# Designing a minibinder against the ribonuclease P protein component

How does a small protein hold on to a surface where long, positively charged side chains mingle with hydrophobic patches and exposed backbone? Charges can pair, nonpolar groups can shed water and backbones can hydrogen-bond, but all must fit one geometry. The ribonuclease P protein component from an Actinomycetes bacterium poses this problem to a 90-residue minibinder.

Target sequence: MAPRQVGRVVARSTFAALRRPSGRAKNGPLQVVFSPLDDHQERAQVAFAVSKRCGGAVERNRIRRRLRSAVELISPPPRPGAYLVRTDPSVGQETFQDLIHCLDECFQKASASNKERTA

Starting binder: DEEDDWDDIEFEIVSVTIPRPDGEVTAYDVKGRLRRSDGRYYVEFSAKSSDSSRTRFFTVEFEADAEDEEDAAVVIFRAVVEGFRELASA

Here is the predicted structure of the unmutated complex.
């Protein structure tokens, strides 16, 4: 068994691939950043970073659950890649259907963004 | 306006799985914390798949000079990708 199963991994990879132009979008209380991953993933990976300004731990967990459920209902599914979702405090006021819609638009805009090609 | 939220970020990642005609669907619960100190990022996270009782723990460190929230967000995904890459190769 590899000795790092529960141990520490120290990565010294540069952020060059992660600092390449990425797409971003805002819609309502949602902000989404997209980054294509170097090794093709079969699916979208979505991270939720709900700000402390959105409330205490209970409210933030409620928001995360609603966002997670909303992402699972997006059709067609988001394009493969990495998405980070951030929220304004007003996100708790959105209806569930509005969350689905806002996320879908954000994901489409963020992942469809093609920065000018490097020369 | 307040920029110090990115110095200590709690995050949770759920991989959105696209149904595949020939593959299985696996979701990982990733919970972690990003901290920035002394010009370095420290990302600690746990990963647990739905088909395993084992929880794996990772600590990933980067030298970084990122100054805004978008850079910190990208750091989170890179750390997780590095952790999964190590898991796959072990």
């Amino acid at each position: 068994m590899a000795p790092r199963q529960v141990g520490r991994v120290v990565a010294r990879s540069t952020f060059a691939a992660l600092r390449r132009p990425s797409g971003r979008a805002k819609n309502g209380p949602l902000q989404v950043v997209f980054s294509p991953l170097d090794d093709h993933q079969e699916r979208a990976q979505v991270a939720f970073a709900v700000s402390k300004r959105c409330g205490g731990a209970v409210e933030r967990n409620r928001i995360r659950r609603r966002l997670r459920s909303a992402v699972e209902l997006i059709s067609p599914p988001p394009r493969p890649g990495a998405y980070l979702v951030r929220t304004d405090p007003s996100v708790g006021q959105e209806t569930f259907q509005d969350l689905i819609h806002c996320l879908d638009e954000c994901f489409q805009k963020a992942s469809a963004s093609n920065k000018e090609r490097t020369a | 306006d307040e920029e110090d939220d990115w110095d200590d970020i709690e995050f949770e990642i759920v991989s959105v799985t696209i149904p595949r005609p020939d593959g299985e669907v696996t979701a990982y619960d990733v919970k972690g914390r990003l901290r920035r100190s002394d010009g370095r990022y420290y990302v600690e996270f746990s990963a647990k798949s739905s088909d395993s009782s084992r929880t794996r723990f990772f600590t990933v460190e980067f030298e970084a000079d990122a100054e805004d929230e978008e850079d910190a967000a990208v750091v989170i995904f890179r750390a997780v990708v590095e952790g999964f890459r190590e898991l796959a190769s072990a």

All structures and outcomes here are computed, and none is confirmed by experiment. Each design mutates the incumbent, the best binder so far, and is compared with it.

## Design 1

Q: Binder I13, in the first strand, rests against target A47, while D65 sits in a loop with no lasting target contact. What does I13K/D65E do?

A: Predicted affinity is much lower, and the starting binder stays. The complex cannot be modelled with confidence, so the new contacts are unknown. Putting a positive charge on a nonpolar spot of a basic target is a plausible cause, but the two mutations are not separated.

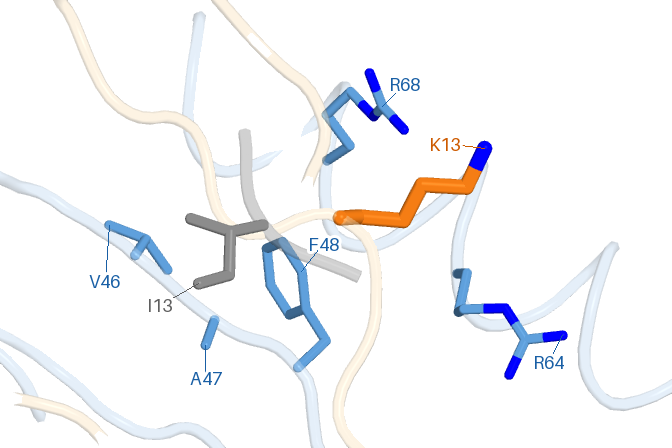
I13K near target V46, A47 and F48, with the old side chain gray, the new one orange and target residues blue. Here and below, any dashes link polar atoms that lie close in one sampled model; the text follows the consensus of the predictions, so the two can differ.

## Design 2

Q: Binder F58, in the sixth strand, lies against target V9, and the binder's loop residue A64 meets target F15. How does F58L/A64F fare?

A: The pair lowers predicted affinity and is dropped. Again the model finds no reliable placement. Leucine may cover too little, or the added ring may crowd its neighbours.

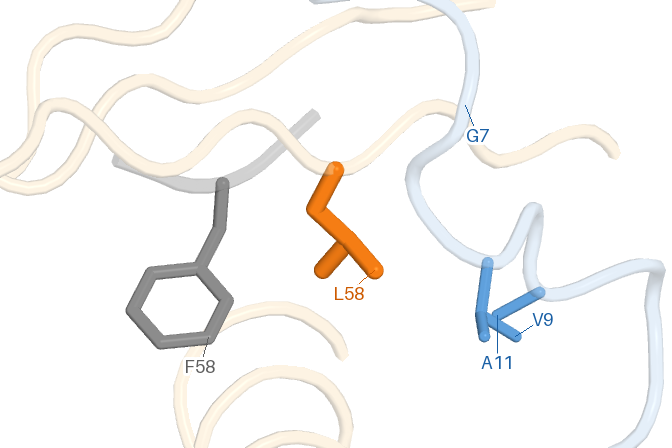
F58L beside target G7, V9 and A11.

## Design 3

Q: Binder D5, in the opening loop, grazes target S51 and R53, and E61, in the sixth strand, grazes target A11. What follows from D5S/E61R?

A: Predicted affinity is about the same, so the incumbent stands. The binder repositions: R61 makes a backbone hydrogen bond with target A11, S5 brushes target R86, and binder R78 leaves target L18. Gains and losses may cancel.

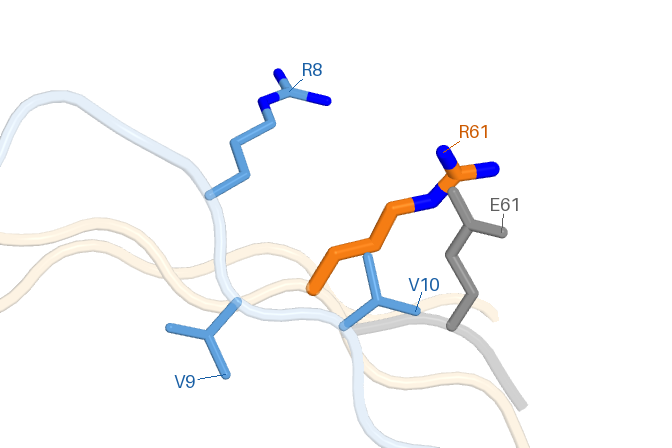
E61R near target R8, V9 and V10, with the earlier binder superimposed on the new pose.

## Design 4

Q: Binder E3, in the opening loop, has no consistent contact with the target. What is the effect of E3D?

A: Predicted affinity is higher, and E3D joins the incumbent. The aspartate keeps the negative charge on a shorter side chain and only skims target R53. Attraction to that arginine may help, though so faint a contact explains little.

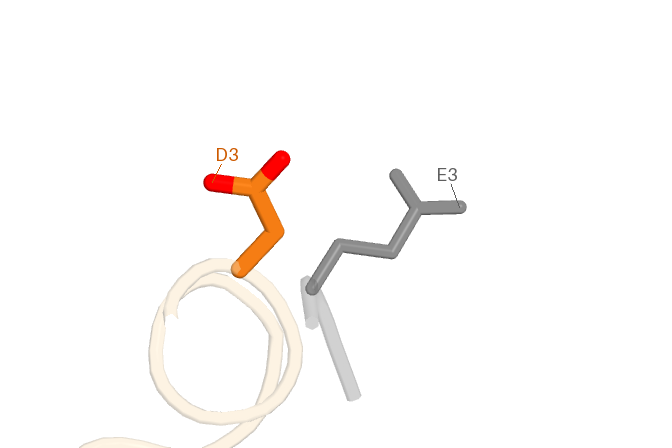
E3D, with no target residue near enough to be drawn.

## Design 5

Q: Binder F57, in the sixth strand, forms backbone hydrogen bonds with target G7 and V9. Binder A73, in the helix, touches target V33 and L84. What happens with F57S/A73V?

A: Predicted affinity is much higher, and both mutations are carried forward. V73 reaches target A82 and Y83 as well as V33 and L84, while S57 merely brushes target V6. Binder F77 adds a contact with target V46, and binder T17 gains a backbone hydrogen bond to target Q45. Binder T59 and E61 lose hydrogen bonds to target R8, A11 and S13.

Valine's two extra methyl groups plausibly fill space against the target's sheet, but the gain belongs to the pair.

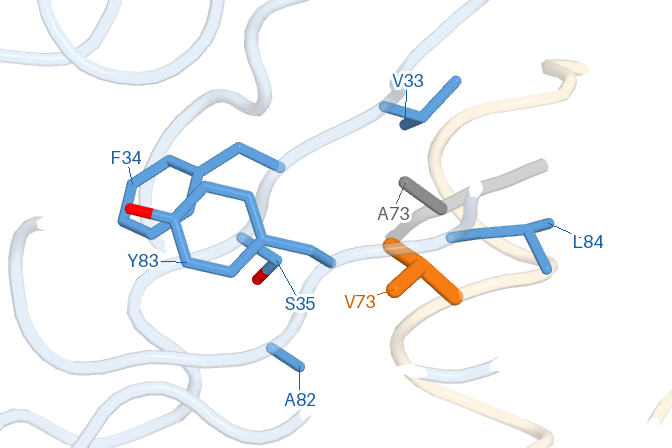
A73V among target V33, S35, A82, Y83 and L84.

## Design 6

Q: Binder D5 now lightly touches target R86, and L87, in the helix, lightly touches target Q5. Does D5Q/L87M change anything?

A: There is no appreciable change in predicted affinity, and neither mutation is kept. Binder Q5 still grazes target R86, M87 finds no regular partner, and binder D3 settles against target R53. Both mutated positions appear peripheral.

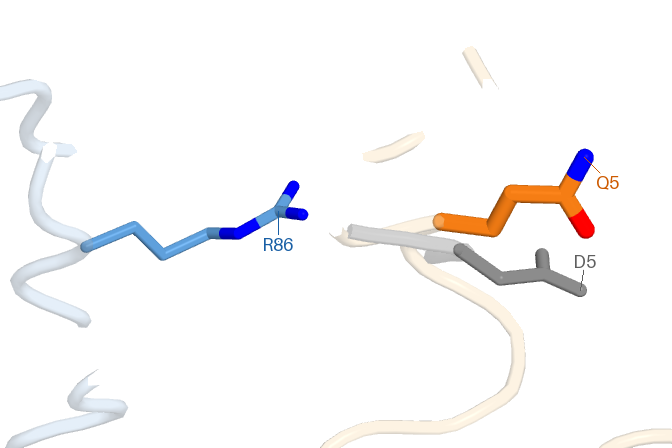
D5Q beside target R86.

## Design 7

Q: The binder's loop residue E70 contacts target S22 and V33 and forms a salt bridge with target R24. What does E70S do?

A: Predicted affinity holds level, and E70 stays. Serine gives up all those contacts, while binder V74 picks up target L18. That may compensate, or the salt bridge may be worth little once the cost of displacing water is paid.

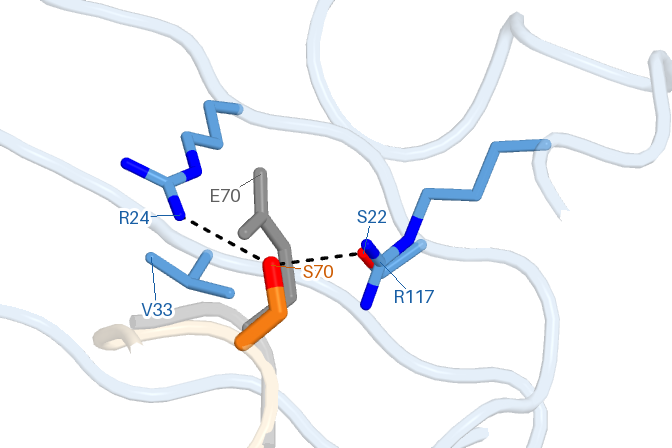
E70S near target S22, R24 and V33.

## Design 8

Q: Binder T17, in the second strand, has a backbone hydrogen bond to target Q45. How does T17D compare?

A: Predicted affinity is far lower, so threonine remains. D17 forms a salt bridge with target R43, but the bond to Q45 is gone. Threonine's branched side chain suits strands better than aspartate does, so the likely loss is local backbone geometry, which the new ion pair does not repay.

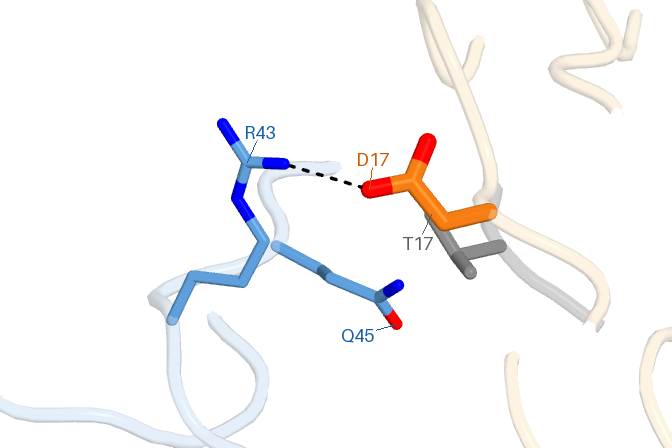
T17D beside target R43 and Q45.

## Design 9

Q: Binder R56, in the sixth strand, makes no persistent target contact. What comes of R56Y?

A: The result is higher predicted affinity, and R56Y enters the incumbent. Tyrosine has no persistent contact either, although binder T59 now leans on target R8. The effect seems indirect: removing a positive charge may ease repulsion from the basic target, or tyrosine may steady the strand.

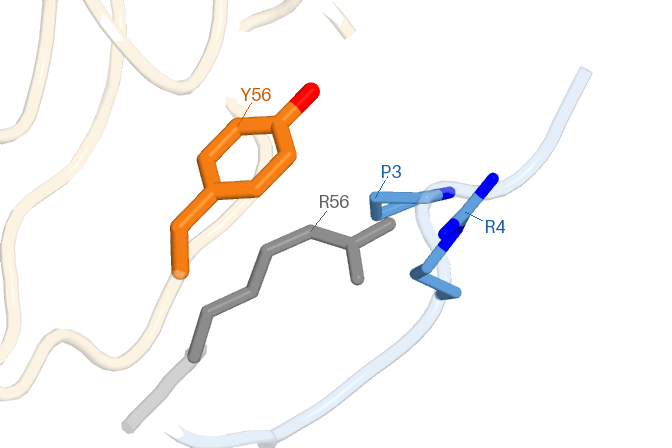
R56Y near target P3 and R4.

## Design 10

Q: Binder T17 now hydrogen-bonds to target R43 as well as Q45, and V74, in the helix, sits against target F15. What does T17D/V74N give?

A: It gives much lower predicted affinity and is discarded. D17 again pairs with target R43, N74 trades its nonpolar contact for a hydrogen bond to target S35, and binder T59 leaves target R8. T17D alone already causes a large drop, so the contribution of V74N is unknown.

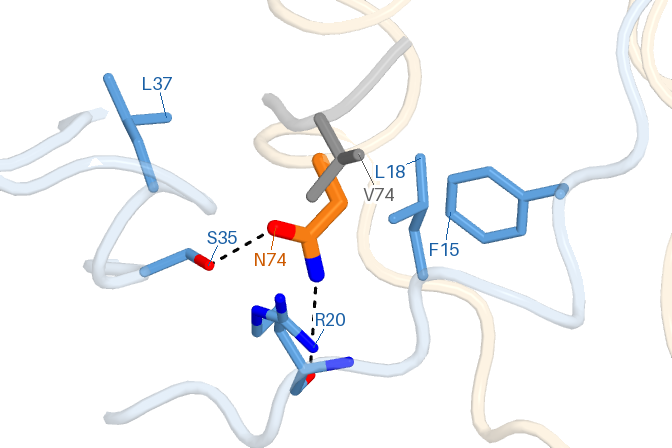
V74N among target F15, L18, S35 and L37.

## Design 11

Q: Binder I13 rests on target A47, and R78, in the helix, lies against target F15. What is the outcome of I13M/R78E?

A: Predicted affinity is lower, and the incumbent is unchanged. M13 still meets target A47, while E78 swaps target F15 for a salt bridge with target R20. The binder moves, gaining contacts through W6 and E69 but losing those with target R8, S13 and S22 made by T59, F62 and D71. The new charge pair may draw it out of position, though methionine's different shape could also be responsible.

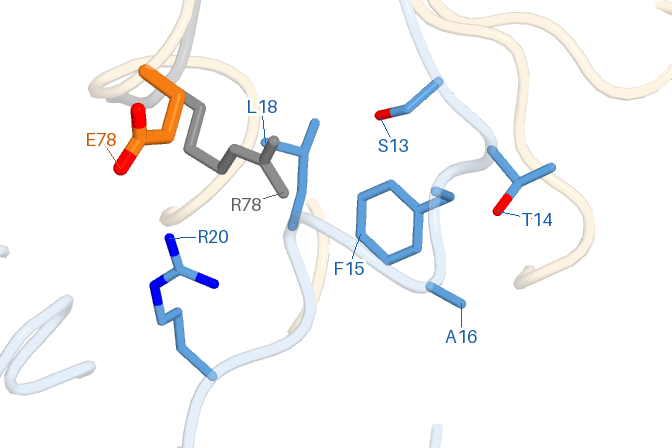
R78E near target F15, L18 and R20.

## Design 12

Q: The binder's loop residue D68 has no regular target partner. How does D68V fare?

A: Predicted affinity is essentially unchanged, and D68 is retained. Valine finds no partner either. Binder D71 gains a contact with target V33, and binder T59 loses target R8. This negative charge appears dispensable.

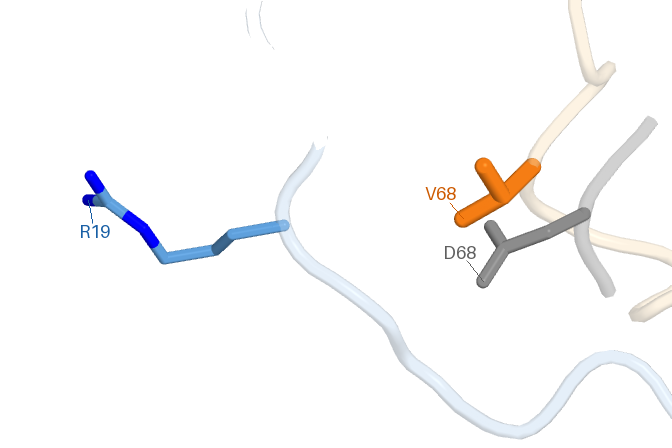
D68V near target R19.

## Design 13

Q: Binder D65, in the same loop, also lacks a lasting target contact. What does D65T do?

A: The two designs are comparable in predicted affinity, so the incumbent stays. T65 makes no lasting contact, and binder T59 again leaves target R8 at no evident cost. Tolerance here suggests, without proving it, that I13K drives the loss in design 1.

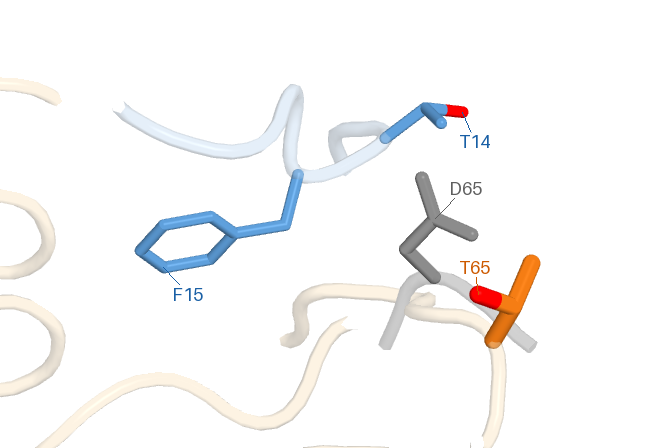
D65T near target T14 and F15.

## Design 14

Q: Binder I9, in the first strand, only brushes target A49 and R86. What is the effect of I9A?

A: Predicted affinity is lower with alanine, and I9 stays. Even those light contacts disappear. Isoleucine may supply useful nonpolar bulk or hold the strand in shape, so sparse contact need not mean a position is free to change.

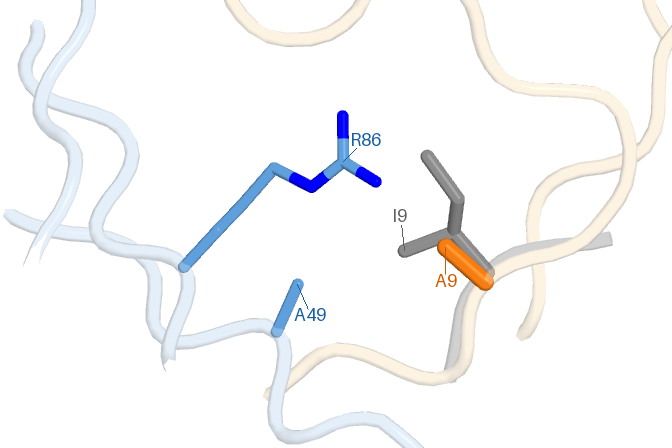
I9A beside target A49 and R86.

## Design 15

Q: Binder F11, further along that strand, grazes target F48 and A49. What happens with F11I?

A: Predicted affinity is far lower, and the mutation is rejected. I11 skims target A47 and F48. Binder D5 gains a salt bridge with target R53, but binder E12 loses its bridge to target R64, and binder T59 and D71 lose contacts with target R8 and S22. Such scattered changes suggest that the aromatic ring supports the shape of the binding face.

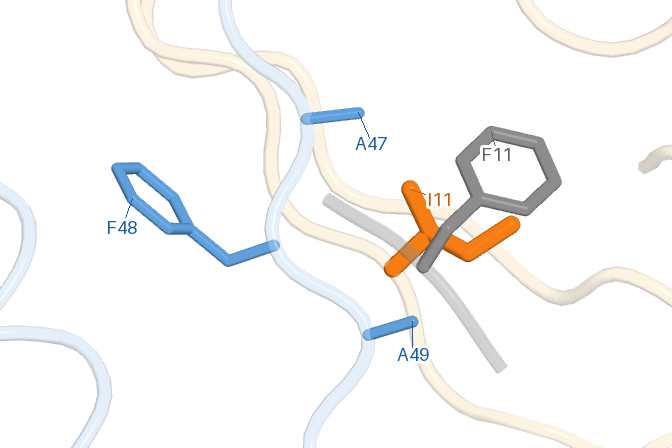
F11I beside target A47, F48 and A49.

## Design 16

Q: Binder E12, in the first strand, pairs its backbone with target F48, lies against target R64, and forms salt bridges with target R64 and R68. What does E12N do?

A: Predicted affinity hardly moves, and E12 is kept. Asparagine loses both salt bridges but preserves the backbone bond, and it still touches and hydrogen-bonds to target R64. Elsewhere, binder E70 meets target R19, and binder T17 loses its bond to target R43. A neutral polar side chain seems sufficient while the strands stay paired.

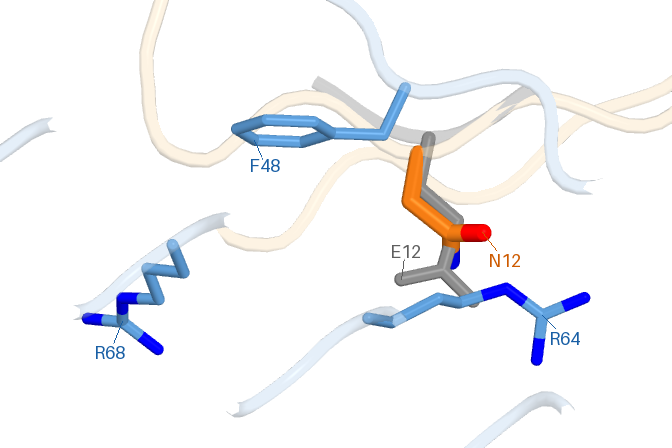
E12N with target F48, R64 and R68.

## Design 17

Q: Binder D5 lightly touches target R86, and binder I9 lightly touches target A49 and R86. How does D5Y/I9N compare?

A: Much lower predicted affinity leaves the incumbent in place. Neither new residue holds a target contact, and binder D71 loses its bonds to target S22 and R24. Earlier designs tolerate changes at position 5 but not I9A, so the loss of isoleucine is the stronger suspect, although tyrosine may contribute.

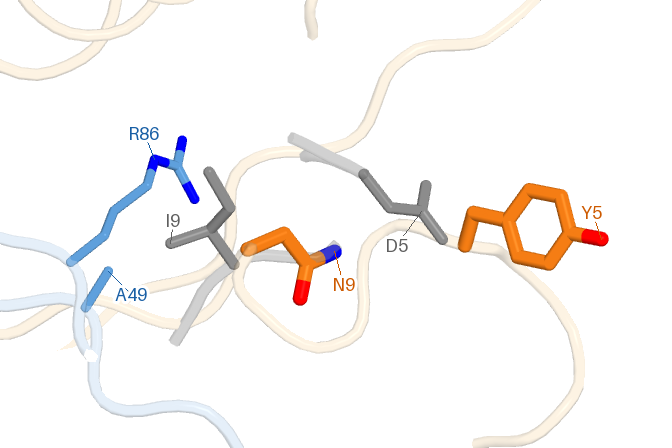
I9N and D5Y near target A49 and R86.

## Design 18

Q: Binder V60, in the sixth strand, grazes target V9 and A11. What follows from V60W?

A: Predicted affinity is lower, and valine stays. Tryptophan makes no stable target contact, and the binder sits differently. Binder E69 gains a salt bridge with target R24, but binder E12, T17 and T59 lose interactions with target R68, R43 and R8. The large ring probably does not fit the original arrangement.

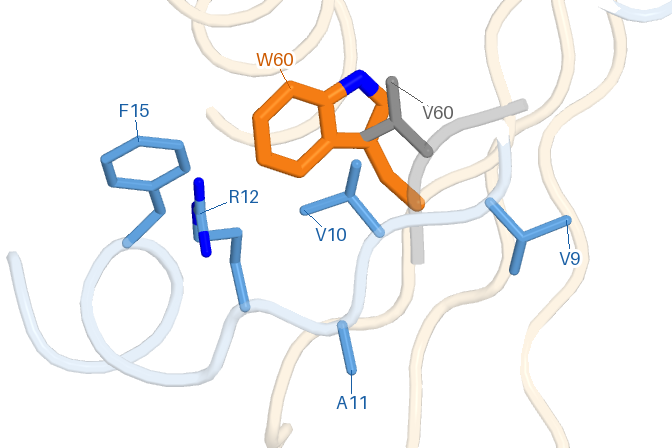
V60W near target V9, A11 and F15.

## What this target wants from a binder

The overall best is design 9, which carries E3D/R56Y/F57S/A73V. Its predicted affinity is much higher than that of the starting binder, and its interface is modelled with confidence.

Final binder: DEDDDWDDIEFEIVSVTIPRPDGEVTAYDVKGRLRRSDGRYYVEFSAKSSDSSRTYSFTVEFEADAEDEEDAVVVIFRAVVEGFRELASA

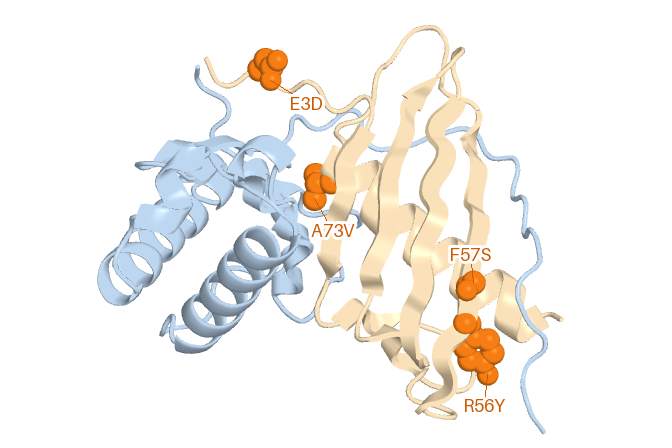
The whole final complex, with the target pale blue, the binder pale orange and side chains that differ from the start as orange spheres.

The predictions favor backbone pairing backed by well-fitted nonpolar side chains. Binder E12 pairs with target F48, while binder T59 and E63 pair with target V9 and S13. On the helix, binder V73 and F77 cover the target's sheet around V33, A47, A82 and L84, and binder V74 and R78 meet target F15. The largest gain comes with valine at 73 and serine at 57 together.

In the binder's strands, the predictions favor isoleucine at 9, an aromatic ring at 11, threonine at 17 and a compact side chain at 60. Isoleucine at 13 is also the safer choice, though it is only ever changed alongside another residue. Away from the main contacts, aspartate at 3 and tyrosine at 56 are preferred for less certain reasons, while positions 65 and 68 tolerate neutral replacements.

Despite the target's many arginines, individual salt bridges are a poor guide. Those of binder E12 and E70 can go with little change in predicted affinity, and new ones at 17 and 78 appear in designs predicted to bind more weakly. The predictions argue against stripping nonpolar bulk from the first strand, crowding position 60, or trading an existing backbone bond for a charge pair.